Scientist: The target is a SpoIIAA-like protein from Salinarimonadaceae: MLEINETYASDIVRLRLSGIVTSYEVEQAIPQLDRLFSERKPLRLLVELLGLESIEPMAAWEELSFLARHRDETARVALIVDTPGERIVARVTEFFTGGEHREFHHGEEAEARAWLRATQERISS

The starting design is a 67-residue minibinder: QSRKELLRQLASIFVELVALFQEAFEEVEEDADSGDDEEEIEELIEKYIEELRELADRLLELWEELQ

The two are predicted to dock like this:
């Protein structure tokens, strides 16, 4: 499953991947992601992997090519991972994203969100 | 090198990346489920990440050439 959540209070977009991620789900999500990247760049992404079992090959192609296409439009990516396989997903994702990357454990979402916002606090001071 | 050849190389490298990724994901999850030593699992992850990084770097180079 692929879920997208956004808040208007910050430029943080949450992507949640769980179970089996299909090419259909990624194809349905791309128009919304394209819109968010065009409206809120540079983006701050919170990528949560929770009980991820597999990603279909075409889903992976679509997702990685999308990330590569938008490399210059991403400020920070925080990845929340639970399993060894999800750590591999996170590390591969980091190869294809621009900006800064940081991995967090389950239960550290507050720390991840704080890190995603830190540059904004520094600029305002 | 023609645009058609670059696309062919890109597809070939991506197929290798997906295959290696699937192997890595399944093996580390299987080893974790069977109760393998955490240090052994971390070593396996780092081995796969080194191989995956090489393929990703090649893929990114080809994507850059296509732009």
């Amino acid at each position: 499953m692929l879920e997208i959540n956004e808040t208007y209070a910050s430029d943080i977009v949450r992507l949640r991947l769980s179970g089996i991620v299909t090419s259909y789900e990624v194809e349905q999500a791309i128009p919304q992601l394209d819109r968010l990247f065009s409206e809120r760049k540079p983006l701050r992404l919170l990528v949560e992997l929770l009980g991820l079992e597999s990603i279909e090959p075409m889903a992976a192609w679509e997702e990685l090519s999308f990330l590569a296409r938008h490399r210059d439009e991403t400020a920070r990516v925080a990845l929340i991972v639970d399993t060894p396989g999800e750590r591999i997903v996170a590390r591969v994702t980091e190869f294809f994203t621009g900006g800064e990357h940081r991995e967090f454990h389950h239960g550290e979402e507050a720390e991840a969100r704080a890190w995603l916002r830190a540059t904004q606090e520094r600029i305002s001071s | 090198q023609s645009r058609k050849e670059l696309l062919r190389q890109l597809a070939s490298i991506f197929v290798e990346l997906v295959a290696l990724f699937q192997e890595a994901f399944e093996e580390v999850e299987e080893d974790a489920d069977s109760g393998d030593d955490e240090e052994e699992i971390e070593e396996l992850i780092e081995k796969y990440i080194e191989e995956l990084r090489e393929l990703a770097d090649r893929l990114l180079e080809l994507w850059e050439e296509l732009q």

Where do they meet?

Colleague: The binder lays two helices across a largely hydrophobic target surface. One side includes target P57, A60 and W61. The other runs from target P84 through I88, V89 and V92 to F95 and F96, with R87 and R91 offering positive charge. All structures here are predicted, and every effect comes from comparing modelled interfaces, with nothing measured.

Scientist: Take the starting design as the incumbent, the best so far. What do F14I, L17I and V28M do?

Colleague: That mutant ranks far worse and cannot be placed reliably on the target. In the incumbent's first helix, F14 lies against target A60 and W61, L17 against F96, and V28 against P84 and I88. The replacements are all hydrophobic, which suggests that shape matters too.

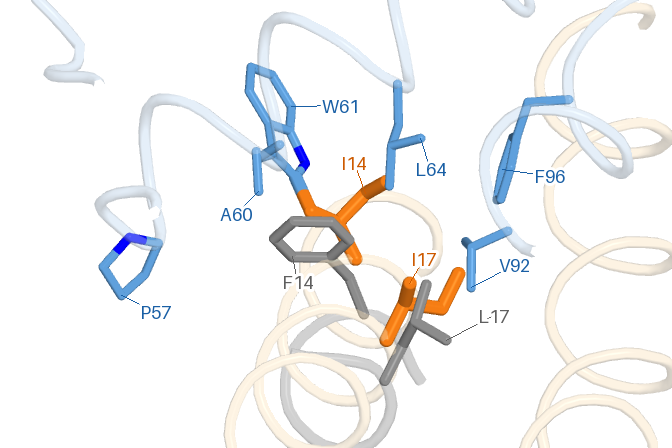
F14I and L17I near target A60, W61 and F96, with old side chains gray, new ones orange and target residues blue. Here and below, any dashes link polar atoms that lie close in one sampled model; the text follows the consensus of the predictions, so the two can differ.

Scientist: What about F25N, I49F and A56M?

Colleague: They are predicted to impair binding severely, leaving no dependable pose. Asparagine gives up the ring covering target L52, E53, G85 and V89. The other substitutions add bulk where the second helix meets target I88, R91, F95 and F96. Either lost burial or crowding could be responsible.

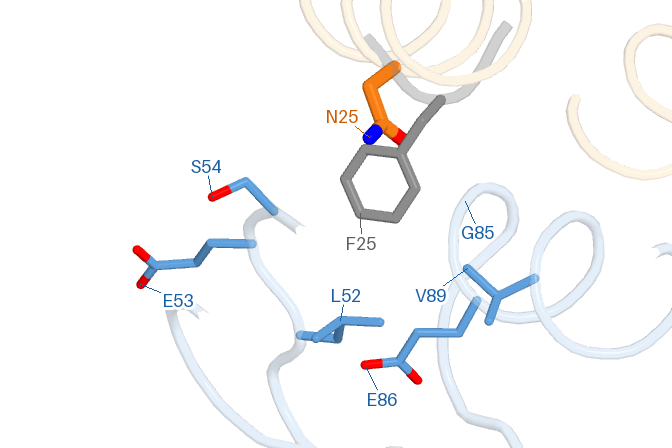
F25N overlaid on the earlier design's pose, near target L52, E53, G85 and V89.

Scientist: And F14Y, A32E and E42R?

Colleague: This mutant also ranks far worse, with its placement unresolved. Binder E42 forms a salt bridge with target R87, so arginine would replace attraction with repulsion. The other substitutions bring polar groups to hydrophobic contacts at target W61 and P84.

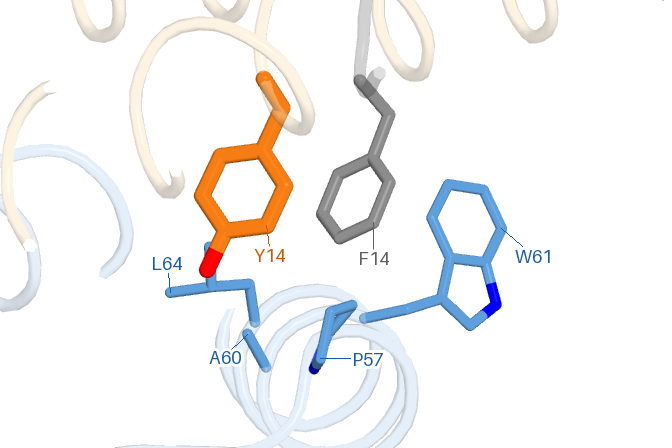
F14Y overlaid on the earlier design's pose, near target P57, A60 and W61.

Scientist: How does E46F with R53L and W63Y fare?

Colleague: It is predicted to diminish binding. Binder F46 loses the salt bridge to target R91 and finds no lasting partner. That may outweigh two apparent benefits: L53 keeps touching target F95 without putting a positive charge beside R91, and Y63 hydrogen bonds to the target's S65 backbone.

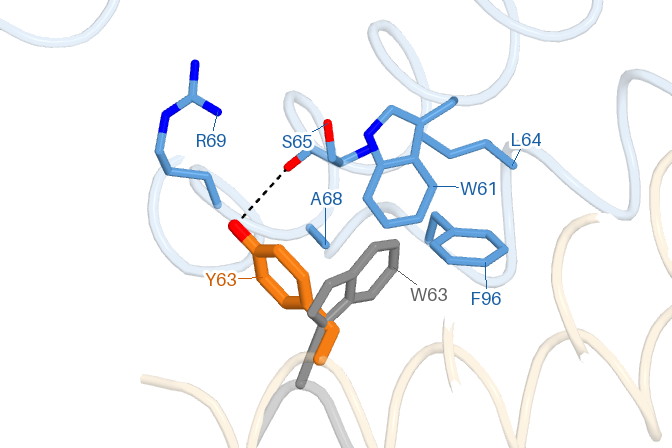
W63Y beside target S65 and A68.

Scientist: Suppose the substitutions are Q1M, E29N and E42D.

Colleague: They are predicted to improve binding, and all three carry forward in a new incumbent. Binder N29 keeps the hydrogen bond to the target's G85 backbone but drops the one to T83. D42 retains the salt bridge with target R87, which binder I45 now touches too, while M1 makes no steady contact. Shorter polar side chains may fit this edge better, though none can be credited alone.

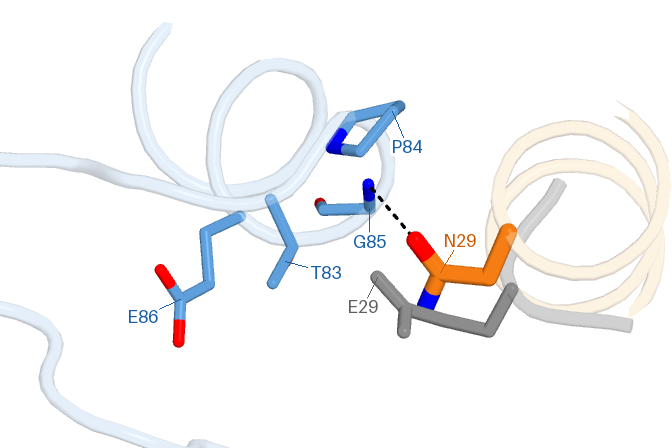
E29N beside target T83 and G85.

Scientist: From that incumbent, what do I49M, L52W and R53Y give?

Colleague: A much worse ranking. Binder W52 reaches beyond target V92 to F95 and F96, and Y53 hydrogen bonds to R91. However, M49 gives up target I88 and F95, and binder A56 loses F96. The large indole may disturb the surrounding fit.

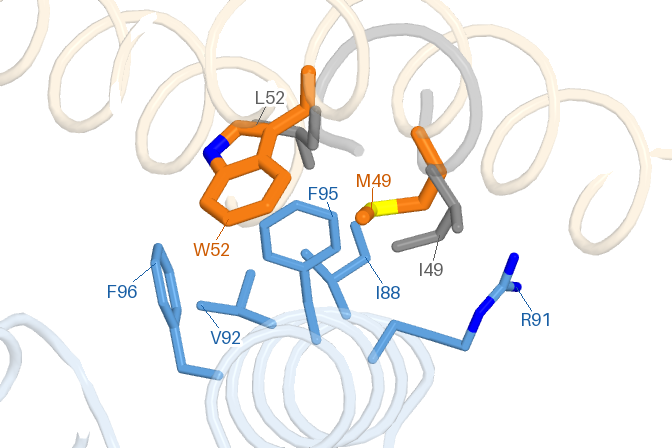
I49M and L52W facing target I88, R91, V92, F95 and F96.

Scientist: What happens with F14H, R53M and Q67E?

Colleague: The mutant ranks worse. In the incumbent, F14 spans target P57, A60 and W61, whereas the smaller, more polar histidine touches only W61. Binder M53 picks up target V92, but binder L52 loses it, and E67 has no regular partner. Reduced coverage at position 14 is a plausible cost.

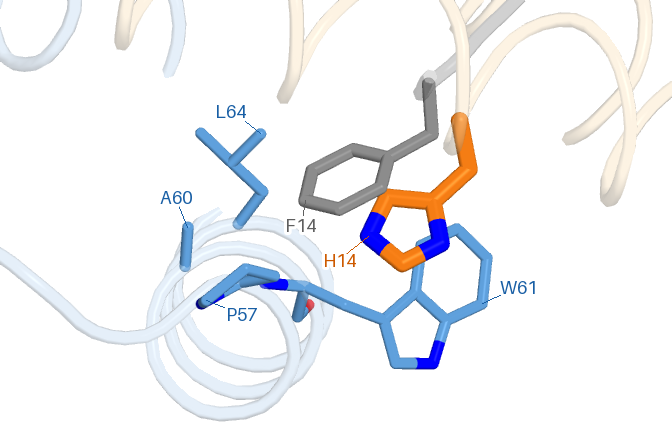
F14H near target P57, A60 and W61.

Scientist: How about A32K, I45E and E46D?

Colleague: They are predicted to be harmful. Binder K32 still touches target P84. E45 gains a salt bridge to target R87 but surrenders the hydrophobic contact with I88, and D46, perhaps too short, no longer pairs with R91. The new ion pair appears not to repay those losses.

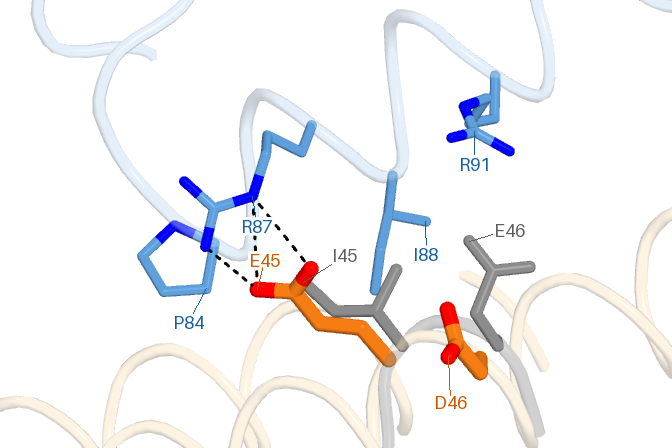
I45E and E46D opposite target R87, I88 and R91.

Scientist: And E46D alongside A24V and A32I?

Colleague: That combination is predicted to diminish binding sharply. Again the salt bridge to target R91 disappears. Binder V24 and I32 rest against target I88 and P84, but N29 loses its hydrogen bond to the G85 backbone. Enlarging these alanines may nudge the first helix out of position.

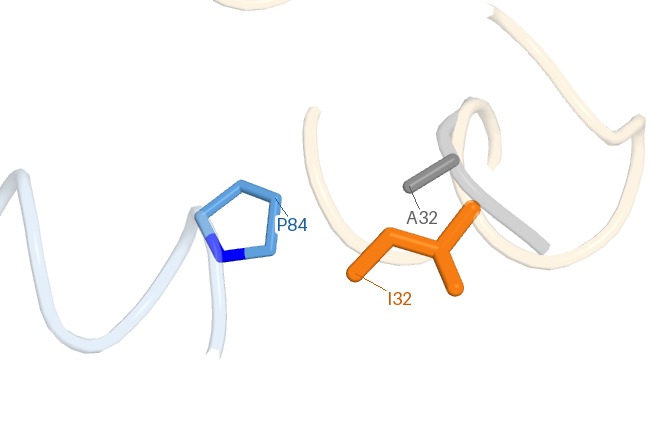
A32I next to target P84.

Scientist: What follows from F14V, V28N and I45T?

Colleague: A mutant that ranks far below the incumbent. Binder V14 keeps only target W61, and T45 keeps only I88, letting go of P84 and R87. N28 still meets target P84 and I88, but offers an amide to nonpolar neighbors. Hydrophobic burial probably suffers on both sides of the site.

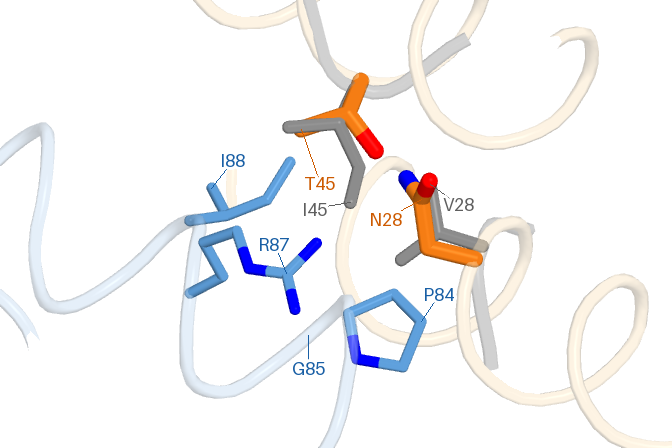
V28N and I45T near target P84, R87 and I88.

Scientist: Now consider V28W, R53Y and L60R.

Colleague: These are predicted to be very harmful, and no trustworthy complex emerges. Tryptophan may not fit where valine meets target P84 and I88. Binder L60 lies against target R71 and F96, so arginine there would bring like charges together. The part played by Y53 is unclear.

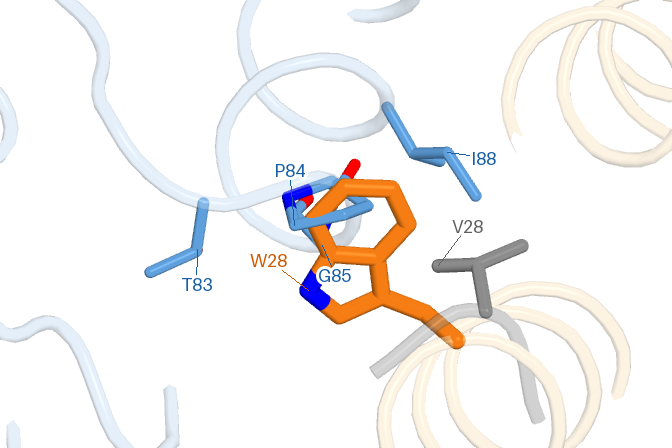
V28W overlaid on the earlier design's pose, near target P84 and I88.

Scientist: Where do F21W, A56E and L59M rank?

Colleague: Far worse. Binder W21 keeps target V89 but leaves I88 for I55 and A60. E56 puts a carboxylate against target F95 and loses F96, although M59 still reaches that ring. A charge on this aromatic patch is probably costly, and the bulkier residue at 21 may contribute.

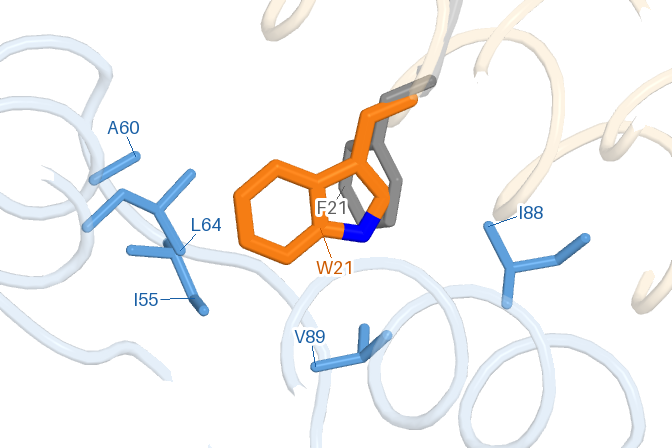
F21W among target I55, A60, I88 and V89.

Scientist: What is predicted for I49K, W63F and Q67E?

Colleague: Greatly impaired binding, with no credible pose. Lysine would put a positive charge where isoleucine meets target I88, R91 and F95. Phenylalanine also offers less surface than binder W63, which in this incumbent spans target W61, L64, S65, A68 and F96. Their effects cannot be separated.

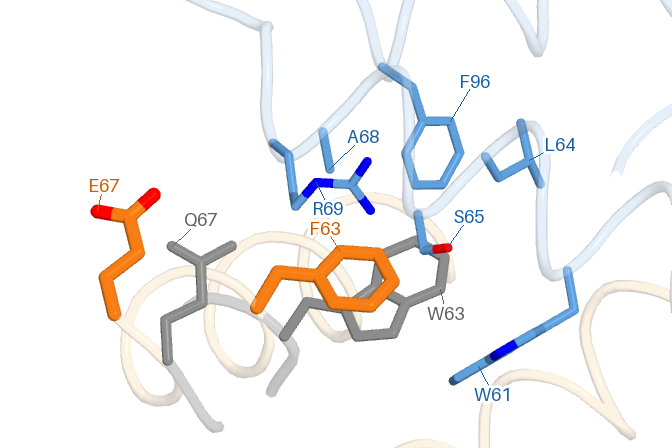
W63F and Q67E, with target W61, L64, S65, A68 and F96.

Scientist: And for F14W, A24L and F25L?

Colleague: The mutant ranks much worse. Binder W14 adds target L64 and a hydrogen bond to the P57 backbone, and L24 leans on I88. But L25 loses target E53 and V89, N29 loses its hydrogen bond, and A32 and I45 come away from target P84. Loosening around P84 and G85 seems to outweigh the gains.

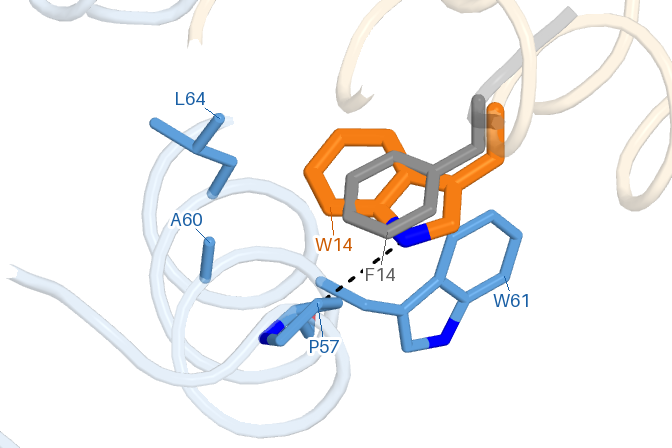
F14W beside target P57, A60, W61 and L64.

Scientist: What do A24M, F25H and N29Y do together?

Colleague: They are predicted to impair binding heavily, and the binder's position becomes uncertain. Histidine makes the ring over target G85 and V89 more polar, tyrosine replaces the amide bonded to the G85 backbone, and methionine adds bulk near I88. Any of these might unseat the helix.

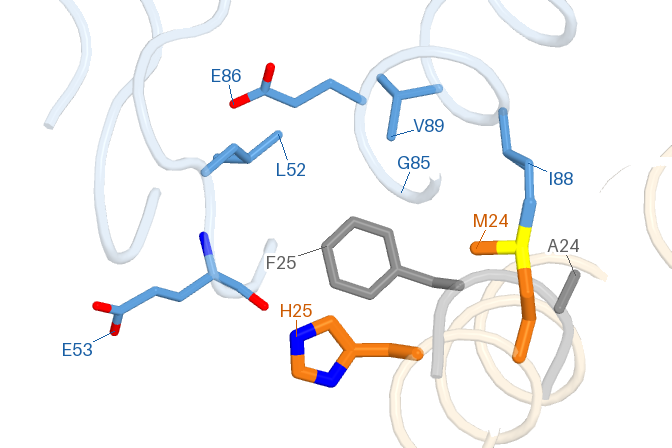
F25H and A24M near target G85, I88 and V89.

Scientist: How do F25G, N29M and E46W compare with the incumbent?

Colleague: They rank far worse, again without a reliable pose. Glycine removes the ring at 25 and tends to destabilize helices. Methionine cannot reproduce asparagine's hydrogen bond to target G85, and tryptophan cannot form a salt bridge with R91.

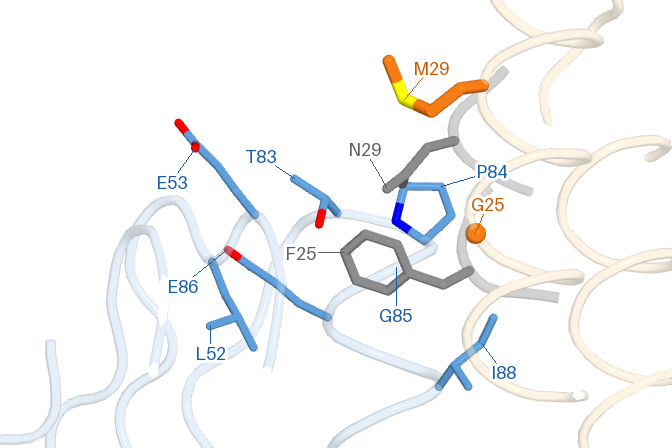
F25G and N29M near target E53, T83 and G85.

Scientist: What about D37S, D42Q and W63M?

Colleague: They are predicted to be harmless, ranking about level, so the incumbent stays. Binder S37 sits in a loop without steady target contact. Q42 hydrogen bonds to target R87 while binder E38 takes over the salt bridge, which may compensate. M63 retains only target W61 and S65, suggesting that the tryptophan's wider reach is dispensable.

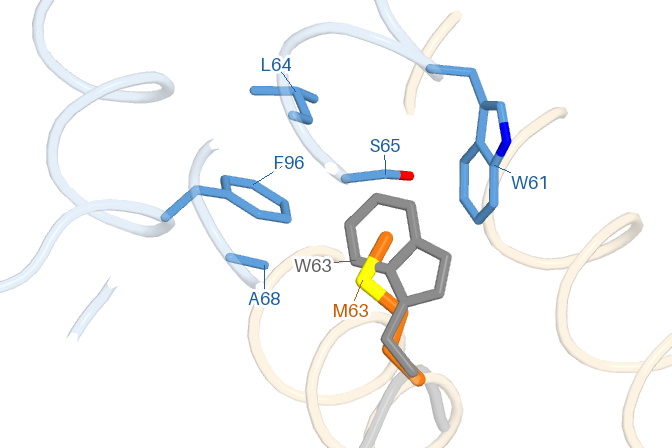
W63M near target W61, L64, S65 and A68.

Scientist: And V15G, A32H and I45F?

Colleague: That mutant ranks far worse, and its docking is unresolved. Rings at 32 and 45 may crowd target P84, which both original residues touch. Binder V15 has no lasting target contact, but glycine could weaken its helix.

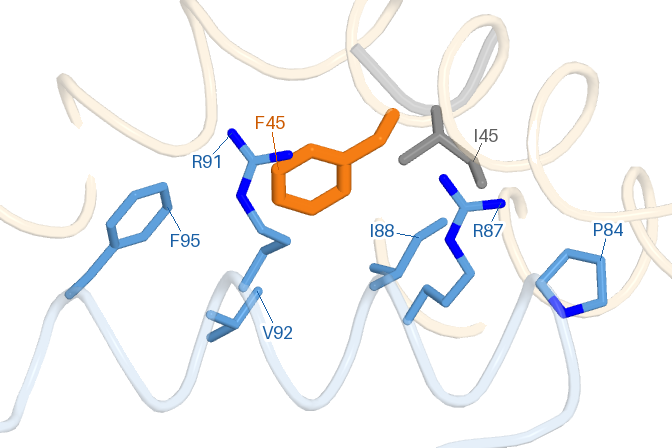
I45F overlaid on the earlier design's pose, near target P84, R87 and I88.

Scientist: What comes of F21T, A24G and I49V?

Colleague: They are predicted to boost binding, making this mutant the incumbent. Binder T21 only grazes target I88, V89 and V92, and G24 only brushes I88. V49 keeps target R91 and F95 but releases I88. Meanwhile binder Y48 gains target I88 and L17 gains F96. Smaller side chains may let the helices settle better, but the contacts do not clearly explain the gain.

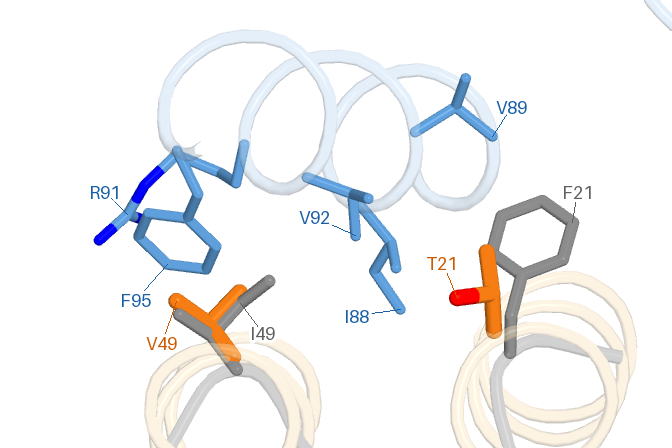
I49V and F21T near target I88, V89, R91 and F95.

Scientist: Which design is best overall?

Colleague: That one, carrying Q1M, F21T, A24G, E29N, E42D and I49V. It ranks better than the start, and its predicted interface is confident: MSRKELLRQLASIFVELVALTQEGFEEVNEDADSGDDEEEIDELIEKYVEELRELADRLLELWEELQ

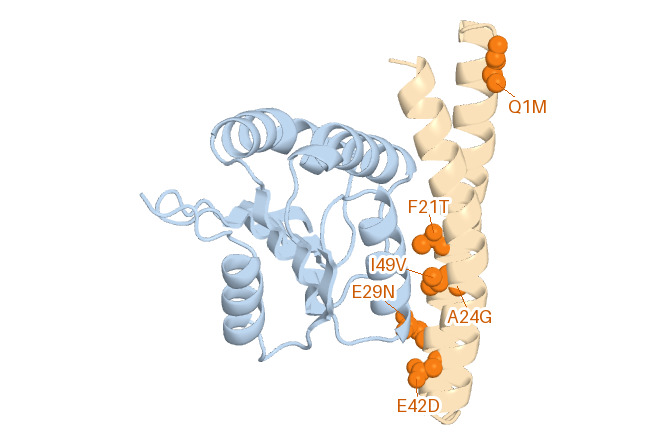
The final complex, with the target pale blue, the binder pale orange and side chains that differ from the start as orange spheres.

Scientist: So what does this target want from a binder?

Colleague: Since substitutions come in groups, each position's lesson is an inference. The predictions favor phenylalanine at binder 14, over target P57, A60 and W61, and at 25, over G85 and V89. Every mutant replacing either ranks worse. They also favor compact hydrophobic residues: V28, A32 and I45 around target P84 and I88, and L17, V49, L52, A56, L59 and L60 along V92, F95 and F96.

Among polar contacts, they favor asparagine at binder 29 for the target's G85 backbone, glutamate at 46 to reach R91, and an acidic partner for R87, supplied by D42 or apparently E38. Small residues suit binder positions 21 and 24, and 63 can accept methionine.

The things to avoid are added bulk near target P84 and I88, charges against its hydrophobic patches, and positive residues facing its arginines. In these predictions, close fit seems to count for more than extra contacts.